The starting design was a 65-residue helical minibinder against actin-related protein 2/3 complex subunit 5 from Basidiomycota.

Target sequence: MSEYAFRKIDIDALDEDVLLPSDLFDPDPRGPDGALADAKRKSTDVRNLVSKGDIAGALNSILTDPPYGDGVDEAKKLTTSALLLILNSTRAAEIPGILKGLGPDQQDHLMAYLYKGMAALGHGQDVSGSVLLTWHEKLTEVAGVGCIVRVMTDRRIL

Starting sequence: ESSKEKIARRAQELAKSVIKESKNFKDFFNKMKEYAKDLDKEDREFFLDLASNLYRFYASERRKQ

Co-folded model of the target and the binder:
């Protein structure tokens, strides 16, 4: 059972405007099998790229078409695990340059993963809050608060 | 800078200072609600949702000053 993602305080639950599960999901255009196959390939690629020190390449791969939506939980787990490995494997000095190399959609996906990671602290995660905070601060500086606004108003769940 | 971008920047600034004065999440959230008191419903919901997430990022800084 998945708890809510990082968008936690449901003030609307006190009103007639109740969010339904279907309001939170769009179908993945790749289909469930395509999303899983893509996540498996990217997970392998990320581990190889990180082992070679290619953090920018690893992020570029994992942040392209990440698995949103219903019915793709294994793809989500693989992608989140690979993303956290990258965050743990990156020297702080390299972060700003790597972030500037990401496209705007990739920056938004990364911000969503940072909030997801923060919500999952204490549930067997392999990343510390301080690593997530560092990435959040650097990404906010590079991408601006508009990135946060877009992520916070996006109804999709990674 | 849009209206929601101004709210996000304000929430970040306030969360950093409010968390230093807060004993726990409930105390933090009640203080943040007071700052959102005069916002309309949509902006208040956005502000408070963001504040809850920011608490998780900044909670470790309560110990450090």
């Amino acid at each position: 059972m998945s708890e809510y993602a990082f968008r936690k305080i449901d003030i609307d639950a006190l009103d007639e405007d109740v969010l339904l599960p279907s309001d939170l999901f769009d179908p993945d255009p790749r289909g469930p099998d395509g999303a899983l196959a893509d996540a498996k390939r990217k997970s392998t690629d990320v581990r190889n790229l990180v082992s070679k020190g290619d953090i920018a390449g690893a992020l570029n791969s994992i942040l392209t078409d990440p698995p949103y939506g219903d019915g793709v939980d294994e793809a989500k787990k693989l992608t989140t695990s690979a993303l956290l490995l990258i965050l743990n494997s990156t020297r702080a000095a390299e972060i700003p340059g790597i972030l500037k190399g990401l496209g705007p959609d990739q920056q938004d996906h990364l911000m969503a993963y940072l909030y997801k990671g923060m919500a999952a602290l204490g549930h067997g995660q392999d990343v510390s809050g301080s690593v997530l905070l560092t990435w959040h601060e650097k990404l906010t500086e590079v991408a601006g608060v508009g990135c946060i606004v877009r992520v916070m108003t996006d109804r999709r769940i990674l | 800078e849009s209206s929601k971008e101004k709210i996000a920047r304000r929430a970040q600034e306030l969360a950093k200072s409010v968390i230093k004065e807060s004993k726990n999440f409930k105390d933090f959230f009640n203080k943040m609600k007071e700052y959102a008191k005069d916002l309309d419903k949509e902006d208040r919901e956005f502000f408070l949702d963001l504040a809850s997430n920011l608490y998780r990022f900044y909670a470790s800084e309560r110990r450090k000053q």

All structures and outcomes described here were computed by prediction, and none was measured.

The binder laid its first and third helices across a largely nonpolar, helical face of the target. From helix 1, Lys4 rested on target Val149, and Glu5 on target Val145 and Gly146. From helix 3, Phe46 and Leu50 together covered target Ile148, Val149, Met152 and Thr153, while Asn53 lay against target Tyr115 and Met152 and hydrogen-bonded to the backbone of target Phe6. Further along, binder Arg56 met target Met118 and Ala119, Phe57 sat among target Leu114, Tyr115, Met118, Leu132, Leu133 and His136, and Tyr58 leaned on target Leu133.

## Mutant 1: Lys4Arg/Phe46Tyr

With Lys4Arg/Phe46Tyr, the modelled interaction got weaker, and the starting sequence remained the working design. Both original residues had touched target Val149, with Phe46 also reaching target Met152 and Thr153. The mutant could not be placed reliably on the target, so there were no new contacts to explain the loss or assign it to either change.

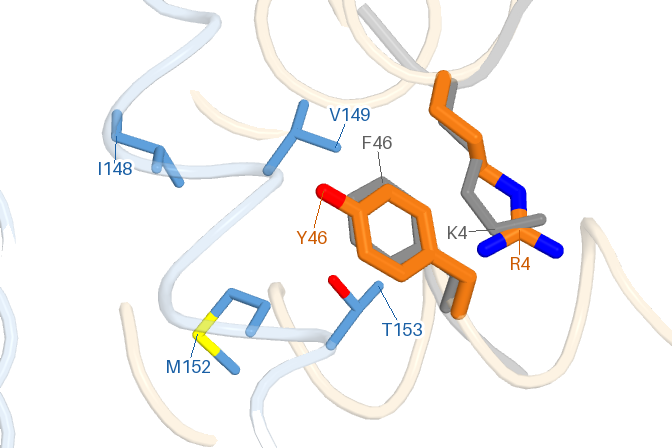
Lys4Arg and Phe46Tyr, with old side chains in gray, new ones in orange, and target Ile148, Val149, Met152 and Thr153 in blue. In every panel, a dashed line is a polar contact in that particular model; only those that persist from model to model count as bonds in the text.

## Mutant 2: Glu5Met/Gln12Asn

Glu5Met/Gln12Asn was predicted to impair binding and was dropped. In helix 1, Glu5 had lain against target Val145 and Gly146, while Gln12 only grazed target His136, Thr140, Val145 and Ile148. The position of the mutant was too uncertain to say what either replacement did.

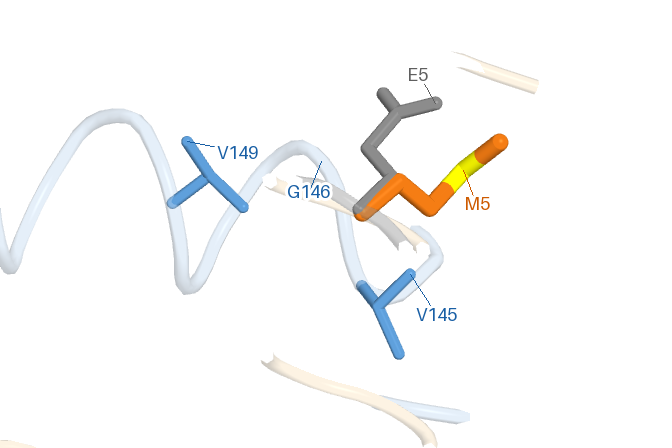
Glu5Met, laid onto the earlier design's pose, beside target Val145, Gly146 and Val149.

## Mutant 3: Gln12Met

Gln12Met came out ahead in the prediction and became the working design. Where glutamine had merely skimmed the surface, methionine settled against target Thr140 and Ile148. A flexible, nonpolar side chain probably suited this spot because it could fit against the isoleucine without burying a polar amide.

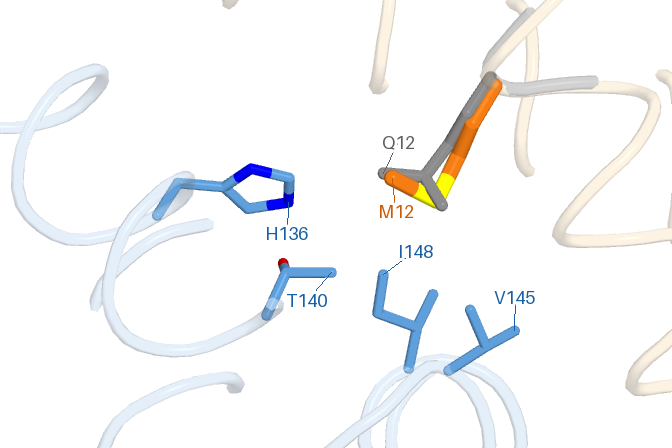
Gln12Met with target His136, Thr140, Val145 and Ile148.

## Mutant 4: Ala8Val/Arg56Pro

Ala8Val/Arg56Pro was expected to help, and both changes were carried forward. In helix 1, Ala8 had scarcely reached target Val145 and Val149, whereas valine made firm contact with target Val145 and Ile148. In helix 3, proline kept the arginine's contact with target Met118 but not with Ala119. Binder Asp49 also eased away from target Met152, and binder Leu50 from target Ile148.

Valine filling a nonpolar gap was a plausible source of the gain, especially as proline usually strains a helix, but neither change was made alone.

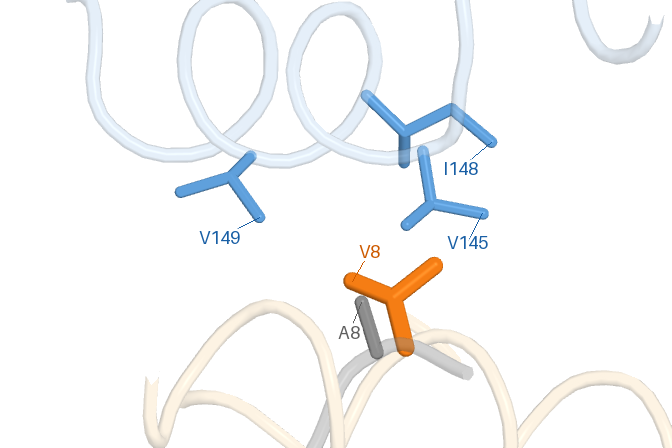
Ala8Val with target Val145, Ile148 and Val149.

## Mutant 5: Lys41Arg

Lys41Arg left predicted binding about the same and was not adopted. Neither side chain at this helix 3 position made consistent contact with the target, so exchanging one positive residue for another probably altered little that mattered.

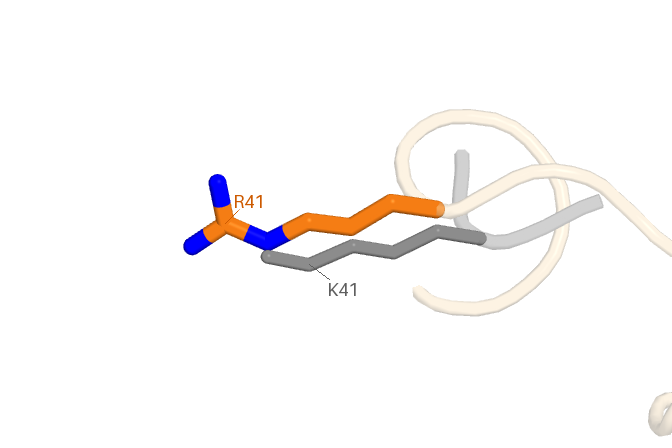
Lys41Arg, with no target residue near enough to be drawn.

## Mutant 6: Arg9Asp

Arg9Asp weakened the modelled interaction, so the working design kept its arginine. Both residues touched target Val145 from helix 1, but on helix 3 Tyr58 lost its contact with target Leu133. The contacts gave no clear explanation. Reversing the charge, or placing a poor helix former here, may have unsettled the binder.

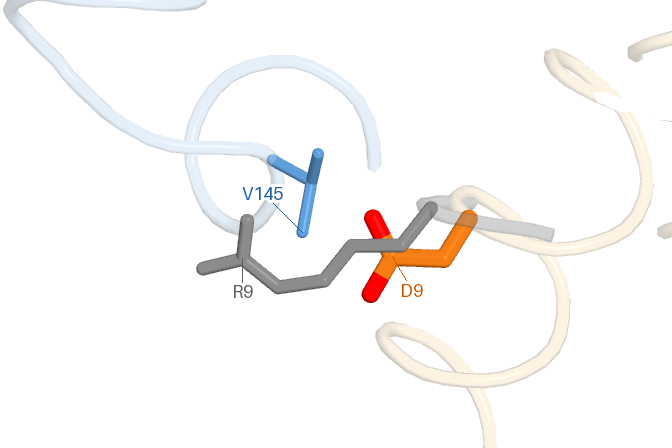
Arg9Asp beside target Val145.

## Mutant 7: Glu61Trp/Lys64Asn

Glu61Trp/Lys64Asn was predicted to improve binding, and the pair entered the working design. Near the end of helix 3, tryptophan took over the glutamate's contact with target Leu133. Lys64 had only brushed target Ser130, and asparagine brushed both that residue and target Leu133.

A broad aromatic ring likely covered the leucine better than a charged side chain had, although the two changes were not separated. Binder Tyr58 lost target Leu133 here too, which suggested that this contact was dispensable, at least with tryptophan present.

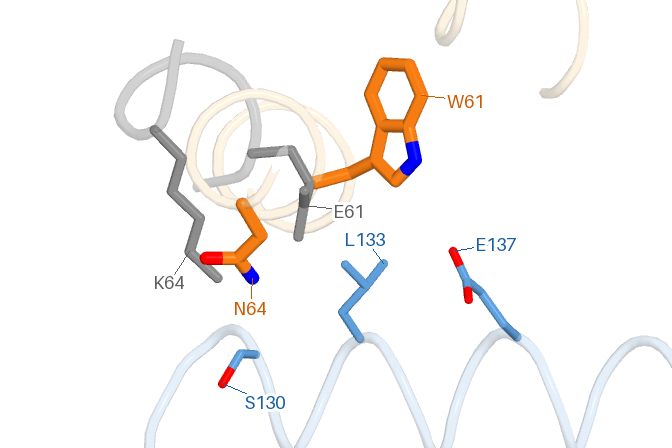
Glu61Trp and Lys64Asn with target Ser130, Leu133 and Glu137.

## Mutant 8: Glu5Val/Asn64Gln

Glu5Val/Asn64Gln came out behind in the prediction and was set aside. Valine retained the glutamate's contact with target Val145 but no longer reached Gly146, while the longer glutamine made fuller contact with target Ser130 and stopped brushing Leu133. The shorter reach at binder position 5 may have been the cost, though either change could have been responsible.

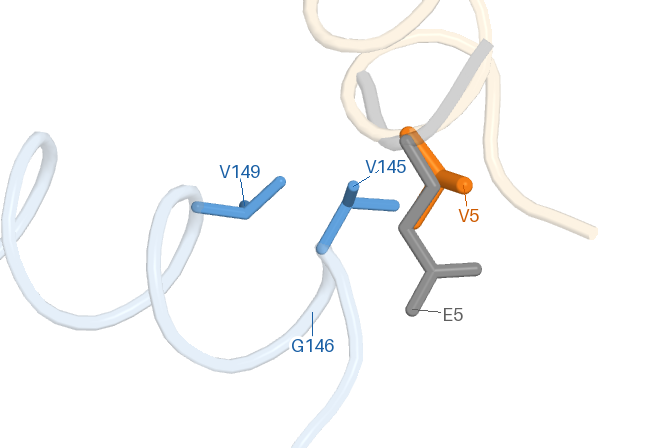
Glu5Val with target Val145, Gly146 and Val149.

## Mutant 9: Ser60Val

The modelled interaction got stronger with Ser60Val, which joined the working design. The helix 3 serine had touched target Gly129 and hydrogen-bonded to its backbone. Valine gave up that bond, stayed against the glycine and added target Met118 and Leu133. Nearby, binder Asn64 gained a hydrogen bond to target Ser130. Nonpolar contact with the methionine and leucine, perhaps aided by the new bond, apparently outweighed what the hydroxyl had offered.

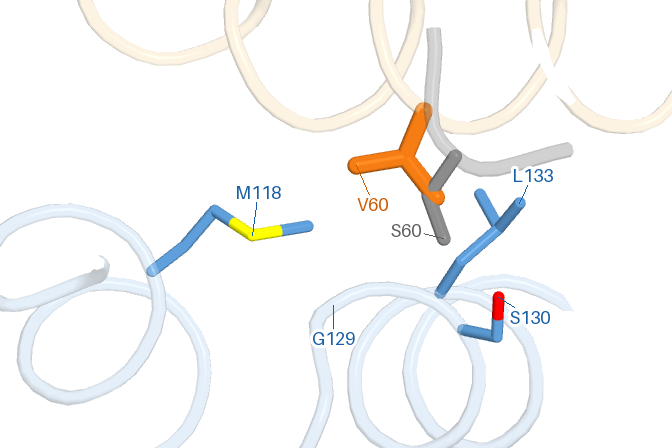
Ser60Val with target Met118, Gly129, Ser130 and Leu133.

## Mutant 10: Asp49Asn

Asp49Asn made no appreciable difference to the prediction, and aspartate stayed. Both residues sat on helix 3 at the very edge of contact with target Met152. The negative charge therefore seemed to matter little at this peripheral position.

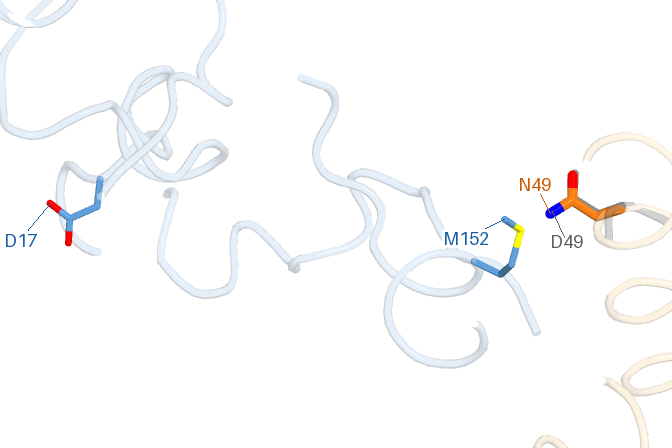
Asp49Asn with target Asp17 and Met152.

## Mutant 11: Lys41Val

Lys41Val came out level with the working design in the prediction and was not kept. Like lysine, valine found no lasting partner on the target, although binder Asn53 picked up a contact with target Phe6. Together with the arginine result, this suggested that position 41 lay outside the effective interface.

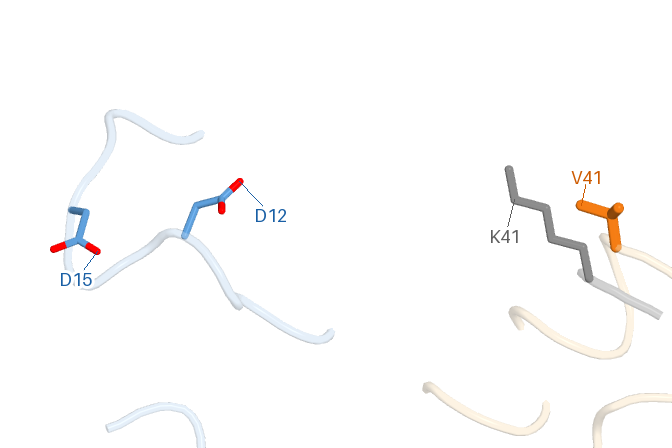
Lys41Val with target Asp12 and Asp15.

## Mutant 12: Asn64His

Asn64His was expected neither to help nor to hurt, so asparagine was retained. Histidine lost the hydrogen bond to target Ser130 and made only glancing contact there. That bond thus appeared to contribute little, which pointed to the valine's own packing as the likelier benefit of Ser60Val.

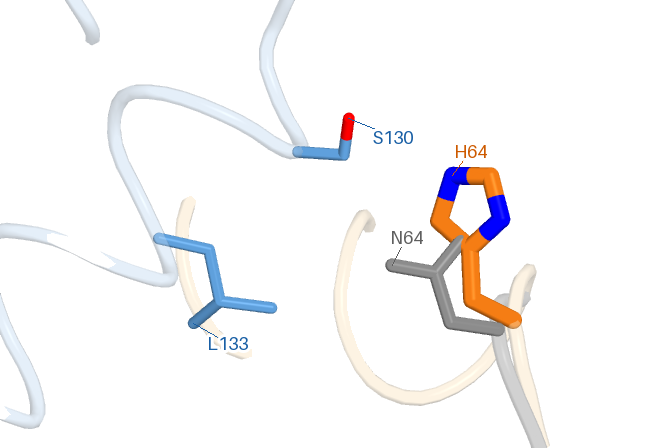
Asn64His with target Ser130 and Leu133.

## Mutant 13: Val8Phe

Val8Phe was predicted to impair binding severely and was rejected. Phenylalanine still touched target Val145 and Ile148, but the binder moved on the target. Binder Met12 lost target Ile148, and binder Phe46 lost target Val149 and Met152. New contacts from binder Phe25, Tyr55 and Pro56 to target Tyr4 did not compensate. The ring was probably too large for the space that valine filled and levered its neighbours off the surface.

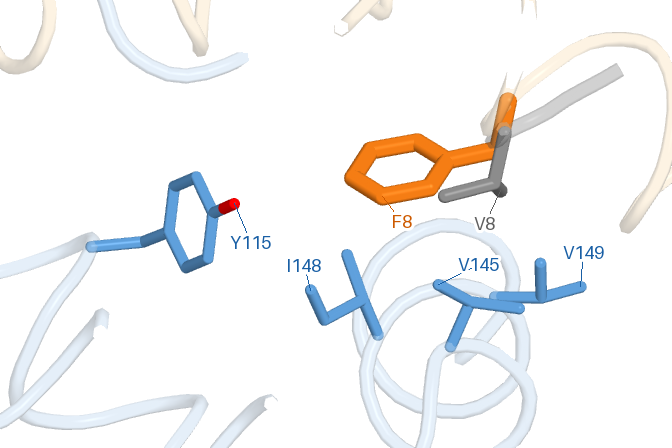
Val8Phe with target Tyr115, Val145, Ile148 and Val149.

## Mutant 14: Phe57Ile

With Phe57Ile, the modelled interaction was essentially unchanged, and phenylalanine remained. Isoleucine held on to target Tyr115, Met118 and His136 while giving up Leu114 and Leu133. Despite its many neighbours, this helix 3 position did not appear to require an aromatic ring when another sizeable hydrophobic group took its place.

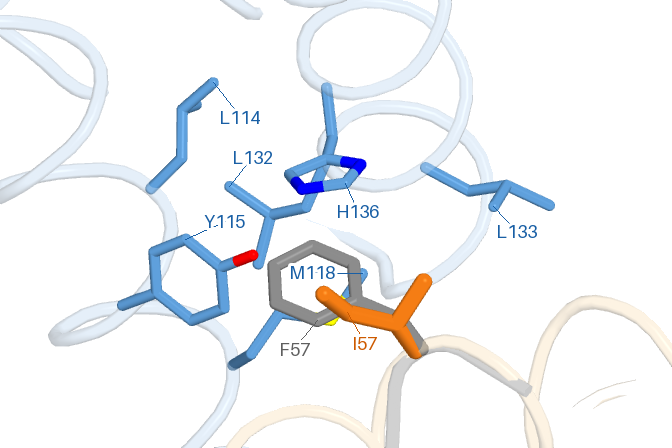
Phe57Ile among target Leu114, Tyr115, Met118, Leu132, Leu133 and His136.

## Mutant 15: Lys4Ile/Glu5Tyr

Lys4Ile/Glu5Tyr was expected to hurt, and neither change was kept. Isoleucine preserved the lysine's contact with target Val149 but lost Thr153. Tyrosine kept the glutamate's partners and added target Val149, which binder Phe46 no longer touched.

Elsewhere, binder Phe25 met target Tyr4 and binder Phe29 met target Ile9, while binder Glu45 came close to the similarly charged target Asp12. That repulsion or the disturbed Phe46 packing may have outweighed the added contacts, but neither change could be singled out.

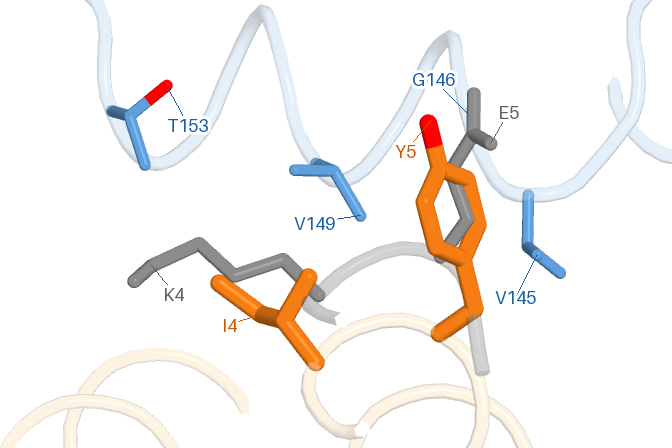
Lys4Ile and Glu5Tyr with target Val145, Gly146, Val149 and Thr153.

## Mutant 16: Phe46Tyr/Pro56Glu

Phe46Tyr/Pro56Glu fell far behind in the prediction, leaving the working design as it was. Tyrosine stayed on target Met152 and hydrogen-bonded to the backbone of target Val149, but lost the phenylalanine's packing against that valine and target Thr153. Glutamate, like proline, touched target Met118. Binder Lys4 also lost target Thr153, while binder Val8 gained target Val149.

Each change put a polar group against nonpolar surface, so either could have been costly. Both mutants containing Phe46Tyr had fared worse, but neither isolated it.

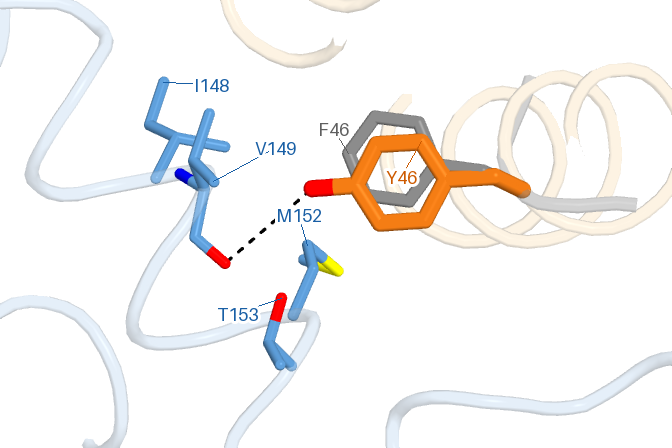
Phe46Tyr with target Ile148, Val149, Met152 and Thr153.

## Mutant 17: Phe57Glu

Phe57Glu made the modelled interaction much weaker and was discarded. Glutamate still touched target Met118, Leu133 and His136, even hydrogen-bonding to the histidine, but lost target Leu114 and Tyr115. The binder shifted, and its Val60 came away from target Leu133. Since isoleucine had been tolerated, the likely problem was burying a charge in a hydrophobic pocket, more than losing the ring.

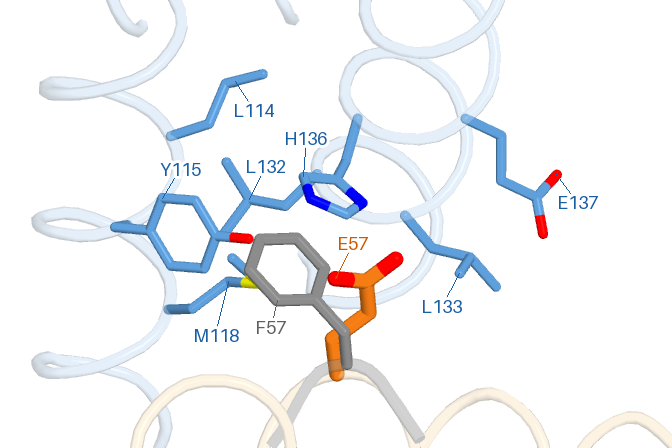
Phe57Glu among target Leu114, Tyr115, Met118, Leu132, Leu133, His136 and Glu137.

## The final design

The best design overall was mutant 9, which carried Ala8Val/Gln12Met/Arg56Pro/Ser60Val/Glu61Trp/Lys64Asn. It came out far ahead of the start in the prediction, with a confidently modelled interface.

Final sequence: ESSKEKIVRRAMELAKSVIKESKNFKDFFNKMKEYAKDLDKEDREFFLDLASNLYPFYAVWRRNQ

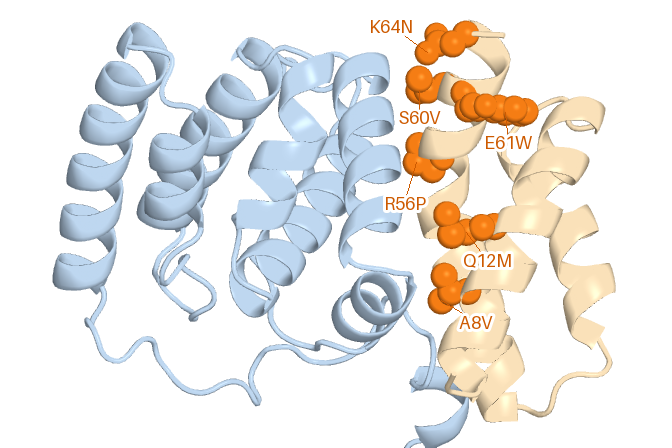
The final complex, with the target in pale blue, the binder in pale orange and side chains that differ from the start as orange spheres.

## What this target wants

The predictions favored well-fitted nonpolar side chains over two adjoining parts of the target. On the patch formed by target Val145, Ile148, Val149 and Met152, they favored a compact valine at binder position 8, a flexible methionine at 12 and phenylalanine at 46, supported by binder Leu50 and Asn53. The long, charged binder residues Lys4, Glu5 and Arg9 bordered this patch, and every mutant that altered them came out behind, though only position 9 was changed alone.

Around target Tyr115, Met118, Leu133 and His136, the predictions favored a hydrophobic residue at binder position 57, either phenylalanine or isoleucine, and valine at 60. Binder Pro56 and Trp61 completed this area, each having arrived with a second change. Binder positions 41, 49 and 64 were indifferent to the single changes tried.

The predictions argued most strongly against a bulky ring at position 8, a negative charge at 57, and the polar pairing of Tyr46 with Glu56. They also gave no reason to trade nonpolar packing for a hydrogen bond: the mutants that did so fell far behind, while the opposite trade at position 60 came out ahead.